Mutating a minibinder against serine acetyltransferase

The target is serine acetyltransferase from Synechococcales.

Target sequence: MMRRIIKADSKYTLIELLRLDVLRFYYLSYGNEDQPPQGLRLWLCLLSTRVAPTLLHRLSHFFFLRRLGVIAKLFSSCNAVLFGIEIASSCQIGPGLFLPHTQGTVLGAWSIGSNVTIFQGVTLGARSLDFNPKPATRPTIGNGVTIGAGAKVLGGIVLGDNCRVGANSVVLSDIPSGSLAVGVPARVILNS

Starting binder sequence: GRYRADVTLIADGREYPFTTYVDADSEEDAMDLVQIRAEAEARYQFPEADVEINIPDVEPAPPQ

Modelled complex:
């Protein structure tokens, strides 16, 4: 019998989220050997094509939470036009999202955890047309997940922490933490 | 196999119970997936509050 009691202290300010996004981008781009950016240099990283799409989403989500849906939609529309990526304004995304490439990506997940990497051409969303999205119909993505280029993750499923989804895979079922899922339909081929 | 969990979120003296289902190969894997979904639900239901998540058990459930 496994009982869990968890304290979910998940409040990040917009500034904290953006700082952590930049720091993860910097770490993944330049490694541990470079000193992280500080001051003005840190904030100029937001203009990078690898960070700007995340900035636009965080602004969209910020206004979405304040019931300013028109403004939220403006930011998500800019993301679509400028970077070819659609991210639902309602999508909750933890710090450190990394988008190496963006074109053709639709992020319609319910929730995405911390330090997730998503390549281009990825679709996260419901299995069927959904004009009134519900948590039960949209994916929940754990922390540290990597989603390969062109993968489709569909339905009210959960991707466990630190799992990996192979390129062009179609994931229709829950994936255990730490595992690798590949194929059409995807199957777990490594449990680590 | 399919697992069922009855989760309770506790915030600001209020309780939000809900039931969720996951597919997993073990109770440990199922509990991990339930926790991820519960944390997401906690952020959705109580975005401005600290939330205690209580998952007493996961138990086998019939297939969908």
């Amino acid at each position: 019998m496994m009982r869990r009691i968890i304290k979910a202290d998940s409040k990040y300010t917009l500034i904290e989220l953006l700082r952590l996004d930049v720091l993860r981008f910097y770490y993944l781009s330049y490694g541990n050997e470079d000193q992280p950016p500080q001051g003005l240099r840190l904030w100029l990283c937001l203009l990078s094509t690898r960070v700007a799409p995340t900035l636009l989403h965080r602004l969209s989500h910020f206004f979405f939470l304040r019931r300013l849906g028109v403004i939220a939609k403006l930011f998500s529309s800019c993301n679509a036009v400028l970077f070819g990526i659609e991210i639902a304004s309602s999508c909750q995304i933890g710090p450190g999202l990394f988008l190496p490439h963006t074109q053709g990506t639709v992020l319609g997940a319910w929730s995405i955890g911390s330090n997730v990497t998503i390549f281009q051409g990825v679709t996260l969303g419901a299995r069927s047309l959904d004009f009134n999205p519900k948590p039960a119909t949209r994916p929940t993505i754990g922390n540290g997940v990597t989603i390969g280029a062109g993968a489709k993750v569909l339905g009210g499923i959960v991707l466990g922490d630190n799992c990996r989804v192979g390129a062009n895979s179609v994931v229709l079922s829950d994936i255990p933490s730490g595992s690798l899922a590949v194929g059409v339909p995807a199957r777990v081929i490594l449990n680590s | 196999g399919r697992y069922r969990a009855d989760v309770t979120l506790i915030a600001d003296g209020r309780e939000y119970p809900f039931t969720t289902y996951v597919d997993a190969d073990s109770e440990e894997d199922a509990m991990d997936l339930v926790q991820i979904r519960a944390e997401a639900e906690a952020r959705y239901q109580f975005p401005e509050a600290d939330v205690e998540i209580n998952i007493p058990d996961v138990e086998p459930a019939p297939p969908q």

All structures and binding outcomes here are computed predictions, and none has been checked by experiment.

Is p.Arg43Leu, in the binder's helix, predicted to gain affinity over the starting design?

Result: No, predicted affinity drops sharply. Arg43 hydrogen-bonds to target Ser111. Leucine cannot, and instead rests against target Gln92 and Trp110 as the binder changes position, so this spot probably favors a long polar side chain. The starting design remains the template, the best design so far, on which each step builds.

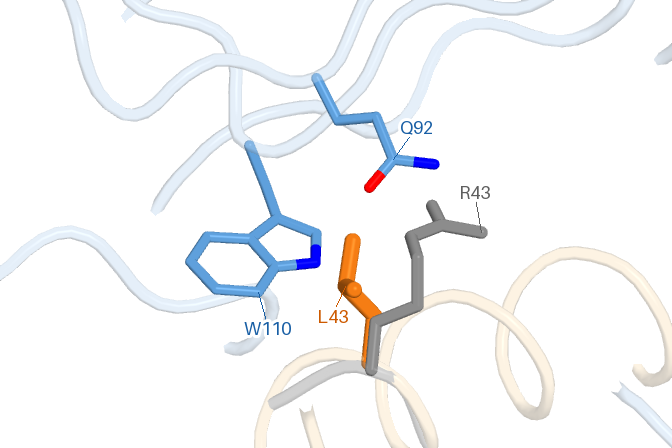
The p.Arg43Leu site by target Gln92 and Trp110, with the old binder laid onto the new pose, the old side chain gray, the new one orange and target residues blue. Here and below, any dashes link polar atoms that lie close in one sampled model; a bond that most other predictions lack is treated as absent in the text.

What does p.Val51Gly, in the loop before the binder's third strand, do to modelled binding?

Result: It impairs it. Val51 makes a backbone hydrogen bond with target Ala8, whereas glycine bonds with target Ile6 and the binder sits differently. Glycine's flexibility may loosen the alignment of the two backbones.

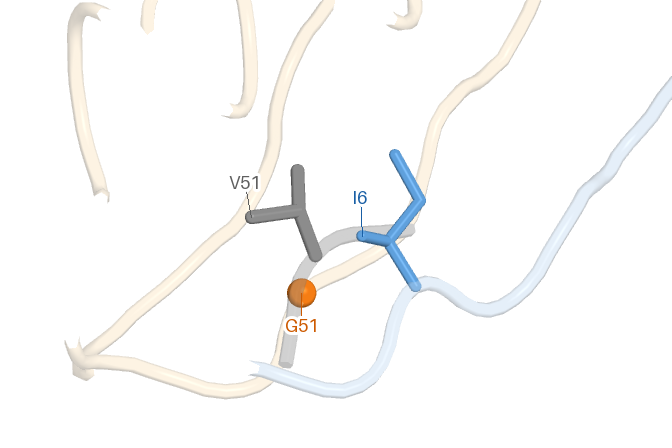
The p.Val51Gly site by target Ile6, with the old binder laid onto the new pose.

Is the predicted effect of p.Met31Trp, in the helix, enhancing, neutral or detrimental?

Result: Detrimental. Met31 lies against target Met2 and Arg4, and tryptophan adds target Arg3. Elsewhere, however, binder Glu28 leaves target Met2 and binder Arg43 loses its bond to target Ser111. The bulky ring may cost more than its added contact repays.

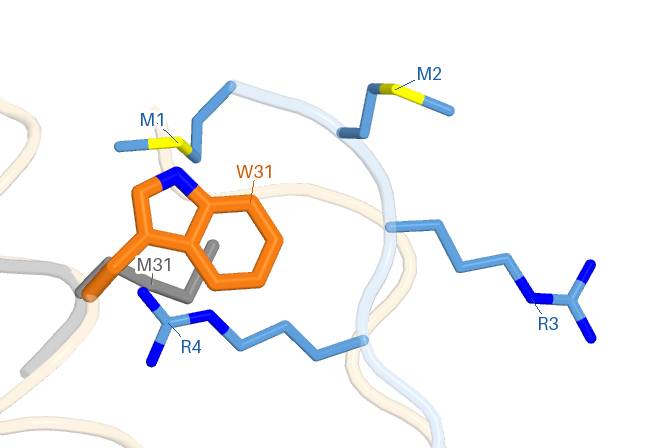
The p.Met31Trp site with target Met1, Met2, Arg3 and Arg4.

Does predicted binding rise after p.Asp29Ala, also in the helix?

Result: No, it stays about flat. Asp29 only grazes target Pro176, and alanine has no lasting contact with the target. The acid appears to contribute little, and the template is unchanged.

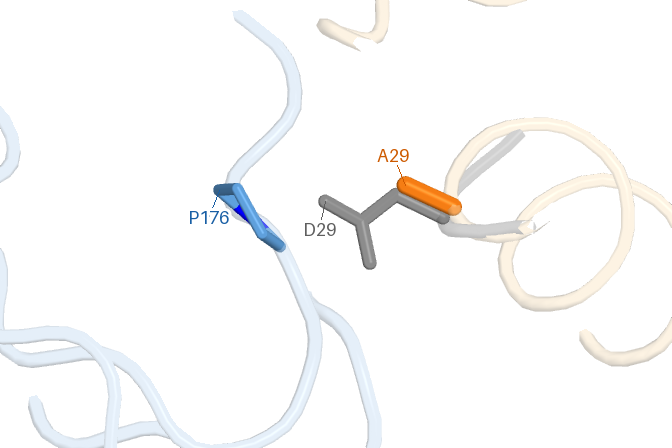
The p.Asp29Ala site with target Pro176.

Would p.Tyr21Phe, in the binder's second strand, be worth keeping for binding?

Result: Not especially, as modelled binding hardly changes. Neither ring consistently reaches the target, which probably explains why the tyrosine hydroxyl is dispensable.

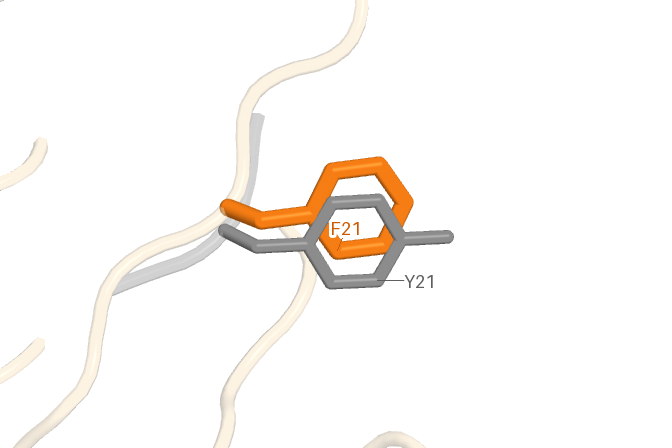
The p.Tyr21Phe site, with no target residue near enough to draw.

What would you anticipate for binding from p.Ile36Arg, in the middle of the helix?

Result: A predicted decline. Ile36 nestles against target Gly142, Val158, Gly160 and Asp161. Arginine keeps Gly142 and Val158, reaches target Thr140 and forms a salt bridge with Asp161, but the binder is displaced. A long, charged side chain seems a poor match for this close-fitting patch of glycine and valine, even with a charge partner nearby.

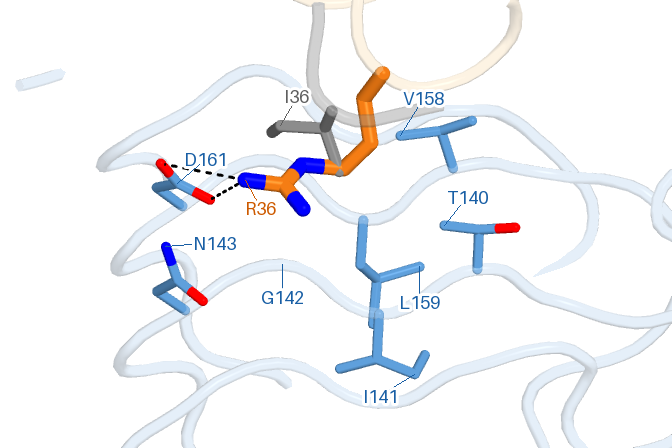
The p.Ile36Arg site with target residues including Thr140, Gly142, Val158 and Asp161.

Is p.Glu52Pro, in the third strand, a gain-of-affinity mutation?

Result: No, it greatly reduces predicted affinity. Glu52 leans on target Ile5, while proline merely brushes target Ile5, Ile6 and Lys7. Proline lacks an amide hydrogen and restricts the backbone, so it likely distorts a binder strand that pairs with the target's own.

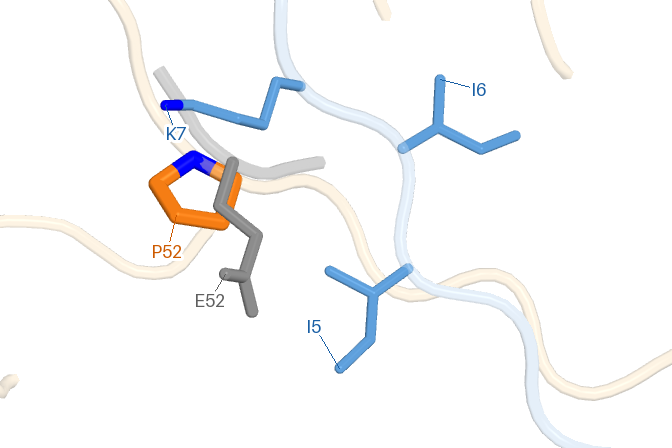
The p.Glu52Pro site with target Ile5, Ile6 and Lys7.

How does p.Glu48Phe, in the loop after the helix, affect modelled binding?

Result: It impairs it severely. Glu48 has only a glancing contact with target Lys11, and phenylalanine an equally faint one with target Ala8. The binder moves, and its Glu28, Met31 and Asp32 lose contacts with target Met2 or Arg4. The weak contacts at position 48 do not explain so large a loss.

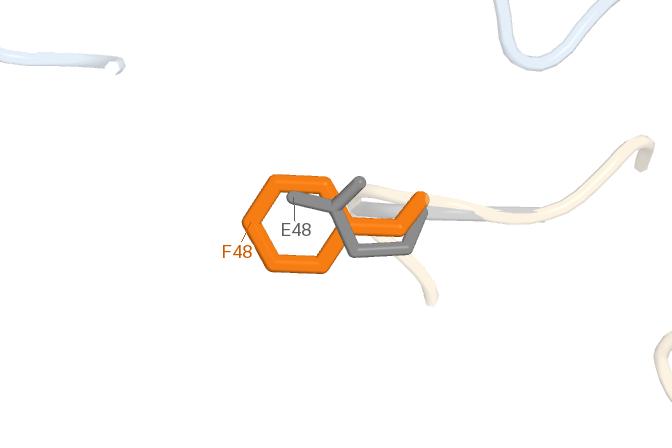
The p.Glu48Phe site, with the old binder laid onto the new pose and no target residue near enough to draw.

How would you classify p.Arg37Gln, in the helix: enhancing, neutral or detrimental?

Result: Strongly detrimental in the prediction. Arg37 hydrogen-bonds to the backbone of target Gly156 and lies along target Val158. With glutamine, the binder cannot be placed reliably, so its new contacts are unknown. The shorter, neutral side chain may be unable to do both jobs.

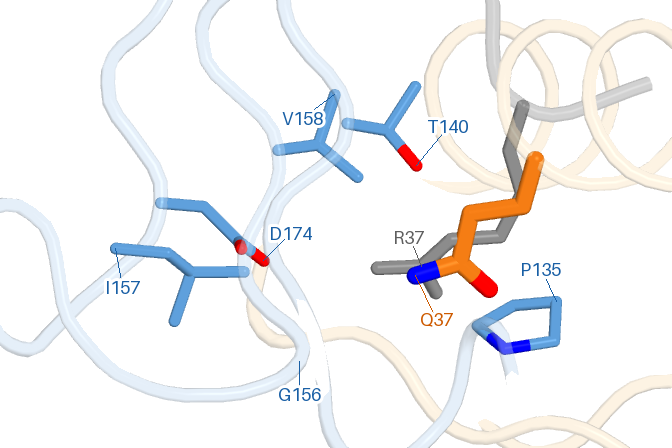
The p.Arg37Gln site with target residues including Gly156, Val158 and Asp174.

Does modelled binding go up with p.Ile55Trp, in the third strand?

Result: No, it falls steeply. Ile55 shares a backbone hydrogen bond with target Arg4. Tryptophan bonds to and presses against target Met2 instead, and the binder settles in a different position. The large ring probably does not fit the original strand pairing.

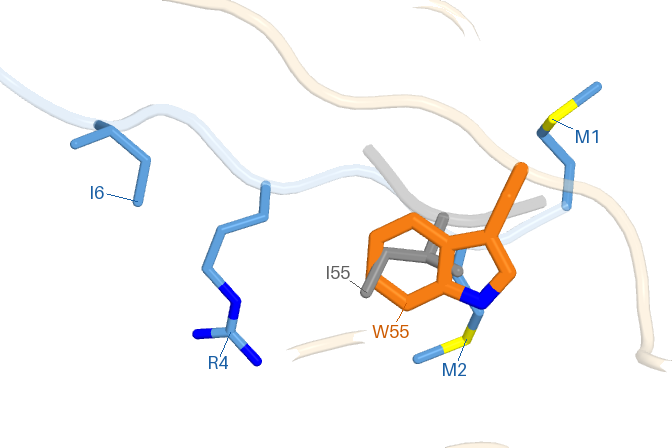
The p.Ile55Trp site with target Met1, Met2, Arg4 and Ile6.

If p.Glu39Arg were adopted in the helix, would it be worth keeping?

Result: Yes, predicted binding improves. Glu39 only skims target Ile6, but arginine forms a salt bridge with target Asp161. Swapping a negative charge for a positive one near that acid plausibly explains the gain, which comes even though binder Asp32 and Gln35 lose their salt bridge and hydrogen bond to target Arg4. This design becomes the template.

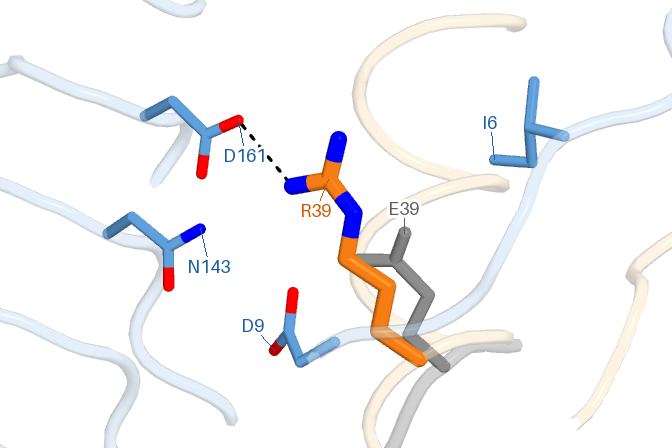
The p.Glu39Arg site with target Ile6, Asp9, Asn143 and Asp161.

If you tried p.Glu28Ser, early in the helix, what would you expect for binding?

Result: Essentially no predicted change. Glu28 touched target Met2 in the starting design but has no persistent partner in this template, and serine finds none either. The mutation is not carried forward.

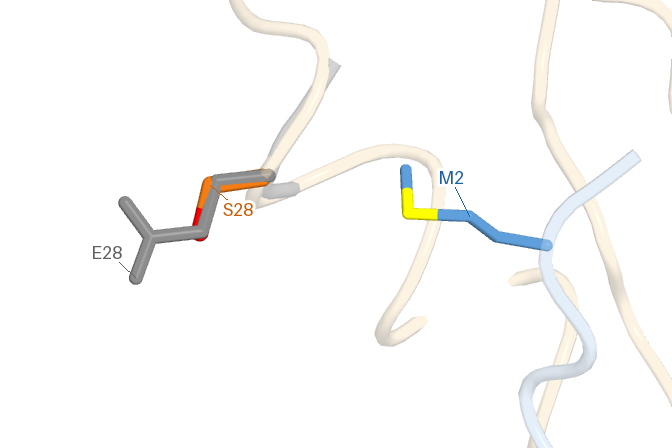
The p.Glu28Ser site with target Met2.

Does p.Asp32His, a turn further along, bring a gain in affinity?

Result: No, predicted affinity is about the same. Aspartate and histidine both make only light contact with target Ser177, and binder Ala40's loss of its backbone bond to target Gln92 has no evident cost. With the salt bridge to target Arg4 already absent from the template, the acid presumably has little to give up.

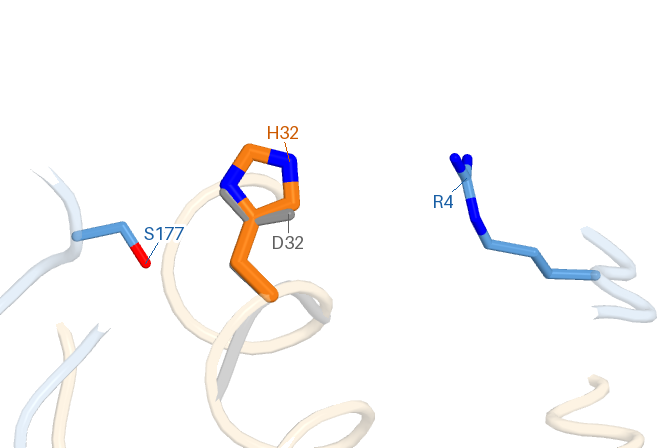
The p.Asp32His site with target Arg4 and Ser177.

What does p.Ala40Ile, in the helix, do to predicted binding?

Result: It impairs it badly. Ala40 sits close enough to target Gln92 for a backbone hydrogen bond, and with isoleucine the model yields no trustworthy placement of the binder. A branched side chain likely needs more room than this close approach allows.

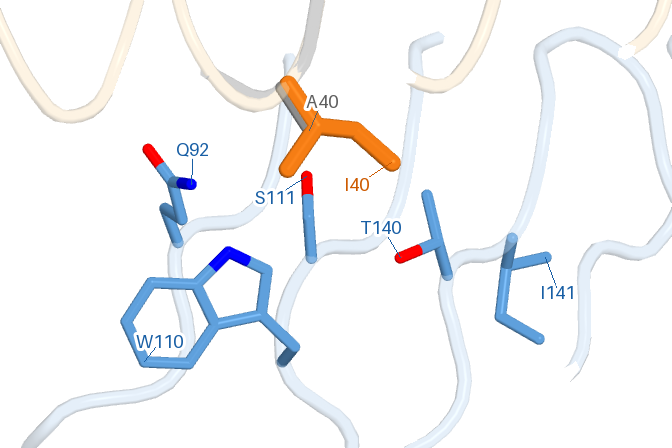
The p.Ala40Ile variant laid onto the template's pose, with target residues including Gln92, Trp110 and Ser111.

Is p.Ile36Val, in the middle of the helix, expected to be enhancing, neutral or detrimental?

Result: Enhancing. Valine retains isoleucine's contacts with target Gly142 and Val158 and gives up those with target Gly160 and Asp161, while binder Asp23 gains packing against target Asp174. Taken with the earlier arginine, this suggests that a compact nonpolar side chain lets the helix sit more comfortably. The mutation joins p.Glu39Arg in the template.

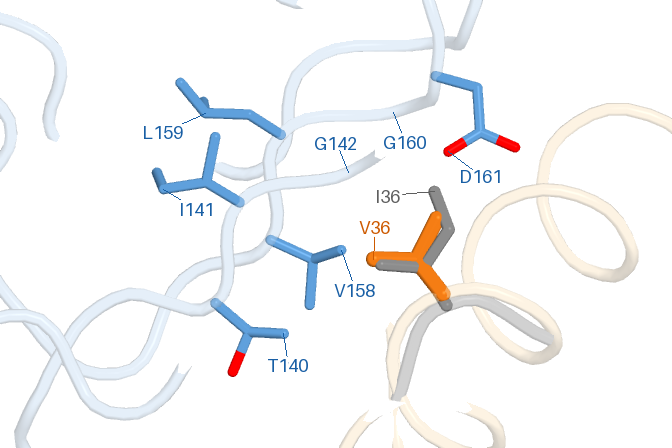
The p.Ile36Val site with target residues including Gly142, Val158, Gly160 and Asp161.

Does computed binding rise after p.Leu33Gln, on the same face of the helix?

Result: No, it falls a long way. Leu33 fits against target Val158 and Asp174, and glutamine keeps only Val158. A polar amide is probably a poor substitute for leucine's hydrophobic cover of this surface.

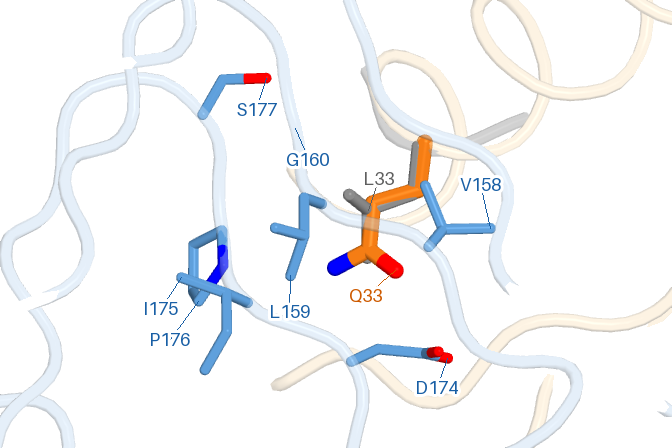
The p.Leu33Gln site with target residues including Val158, Asp174 and Pro176.

Would p.Pro56Lys, in the loop after the third strand, be worth adopting?

Result: Not especially, since predicted binding barely moves. Pro56 brushes target Met2 and Arg3, and lysine lies more fully against Arg3. Binder Asp32 also regains its salt bridge with target Arg4, but contacts at this edge seem to add little. The template stays as it is.

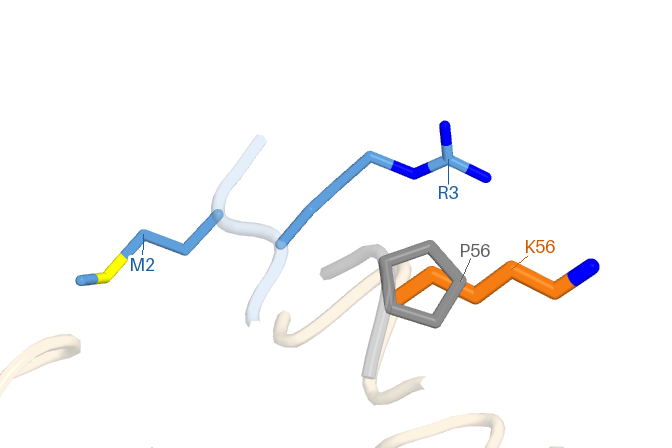
The p.Pro56Lys site with target Met2 and Arg3.

What outcome would you anticipate from p.Val51Tyr, just before the third strand?

Result: A large predicted decline. Tyrosine preserves valine's backbone bond with target Ala8 and adds packing there, but binder Ile53 loses its own contact with Ala8. The ring may crowd that neighbor out. Since glycine also fared worse, valine's moderate size and preference for extended backbones may be what suits this position.

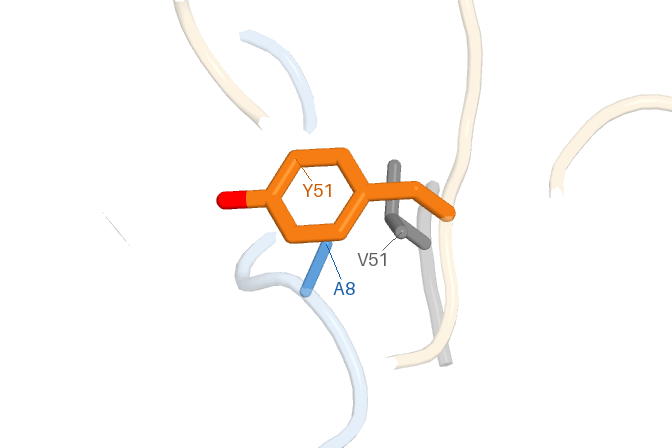
The p.Val51Tyr site with target Ala8.

The best design overall is p.Ile36Val/p.Glu39Arg, which is predicted to bind better than the starting design and has a confidently modelled interface.

Final binder sequence: GRYRADVTLIADGREYPFTTYVDADSEEDAMDLVQVRARAEARYQFPEADVEINIPDVEPAPPQ

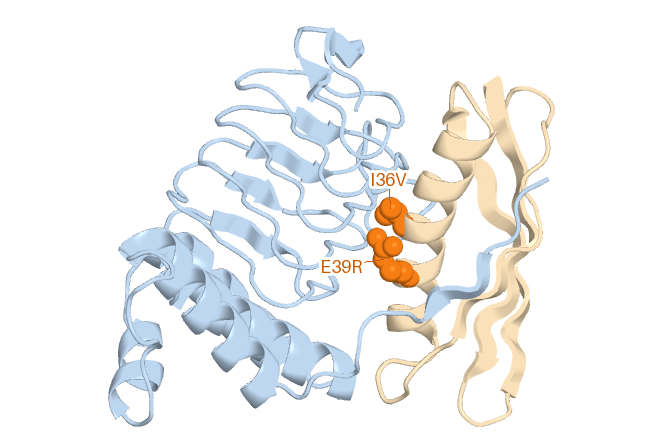
The final complex, with the target pale blue, the binder pale orange and the side chains that differ from the start as orange spheres.

The predictions favor a binder that holds this target with a helix and a strand. On the helix, they favor nonpolar side chains around target Val158, with leucine at 33 and a compact valine at 36, plus a small alanine at 40. Arginines supply key polar links: binder Arg37 to the backbone of target Gly156, Arg39 to target Asp161, and Arg43 to target Ser111 and, in the final design, Asp9. Binder Tyr44 rests on target Trp110, though no step tests it.

Along the strand, the predictions favor preserving the backbone bonds from binder Val51, Ile53 and Ile55 to target Ala8, Ile6 and Arg4, respectively, with moderately sized branched side chains. Binder Glu48, which ends up with a backbone hydrogen bond to target Lys11, also looks worth retaining.

They disfavor glycine at 51, proline at 52, large aromatics at 31, 48, 51 and 55, extra bulk at 36 or 40, glutamine at 33 or 37, and leucine at 43. Binder positions 21, 28, 29, 32 and 56 tolerate the mutations tried, with no predicted gain.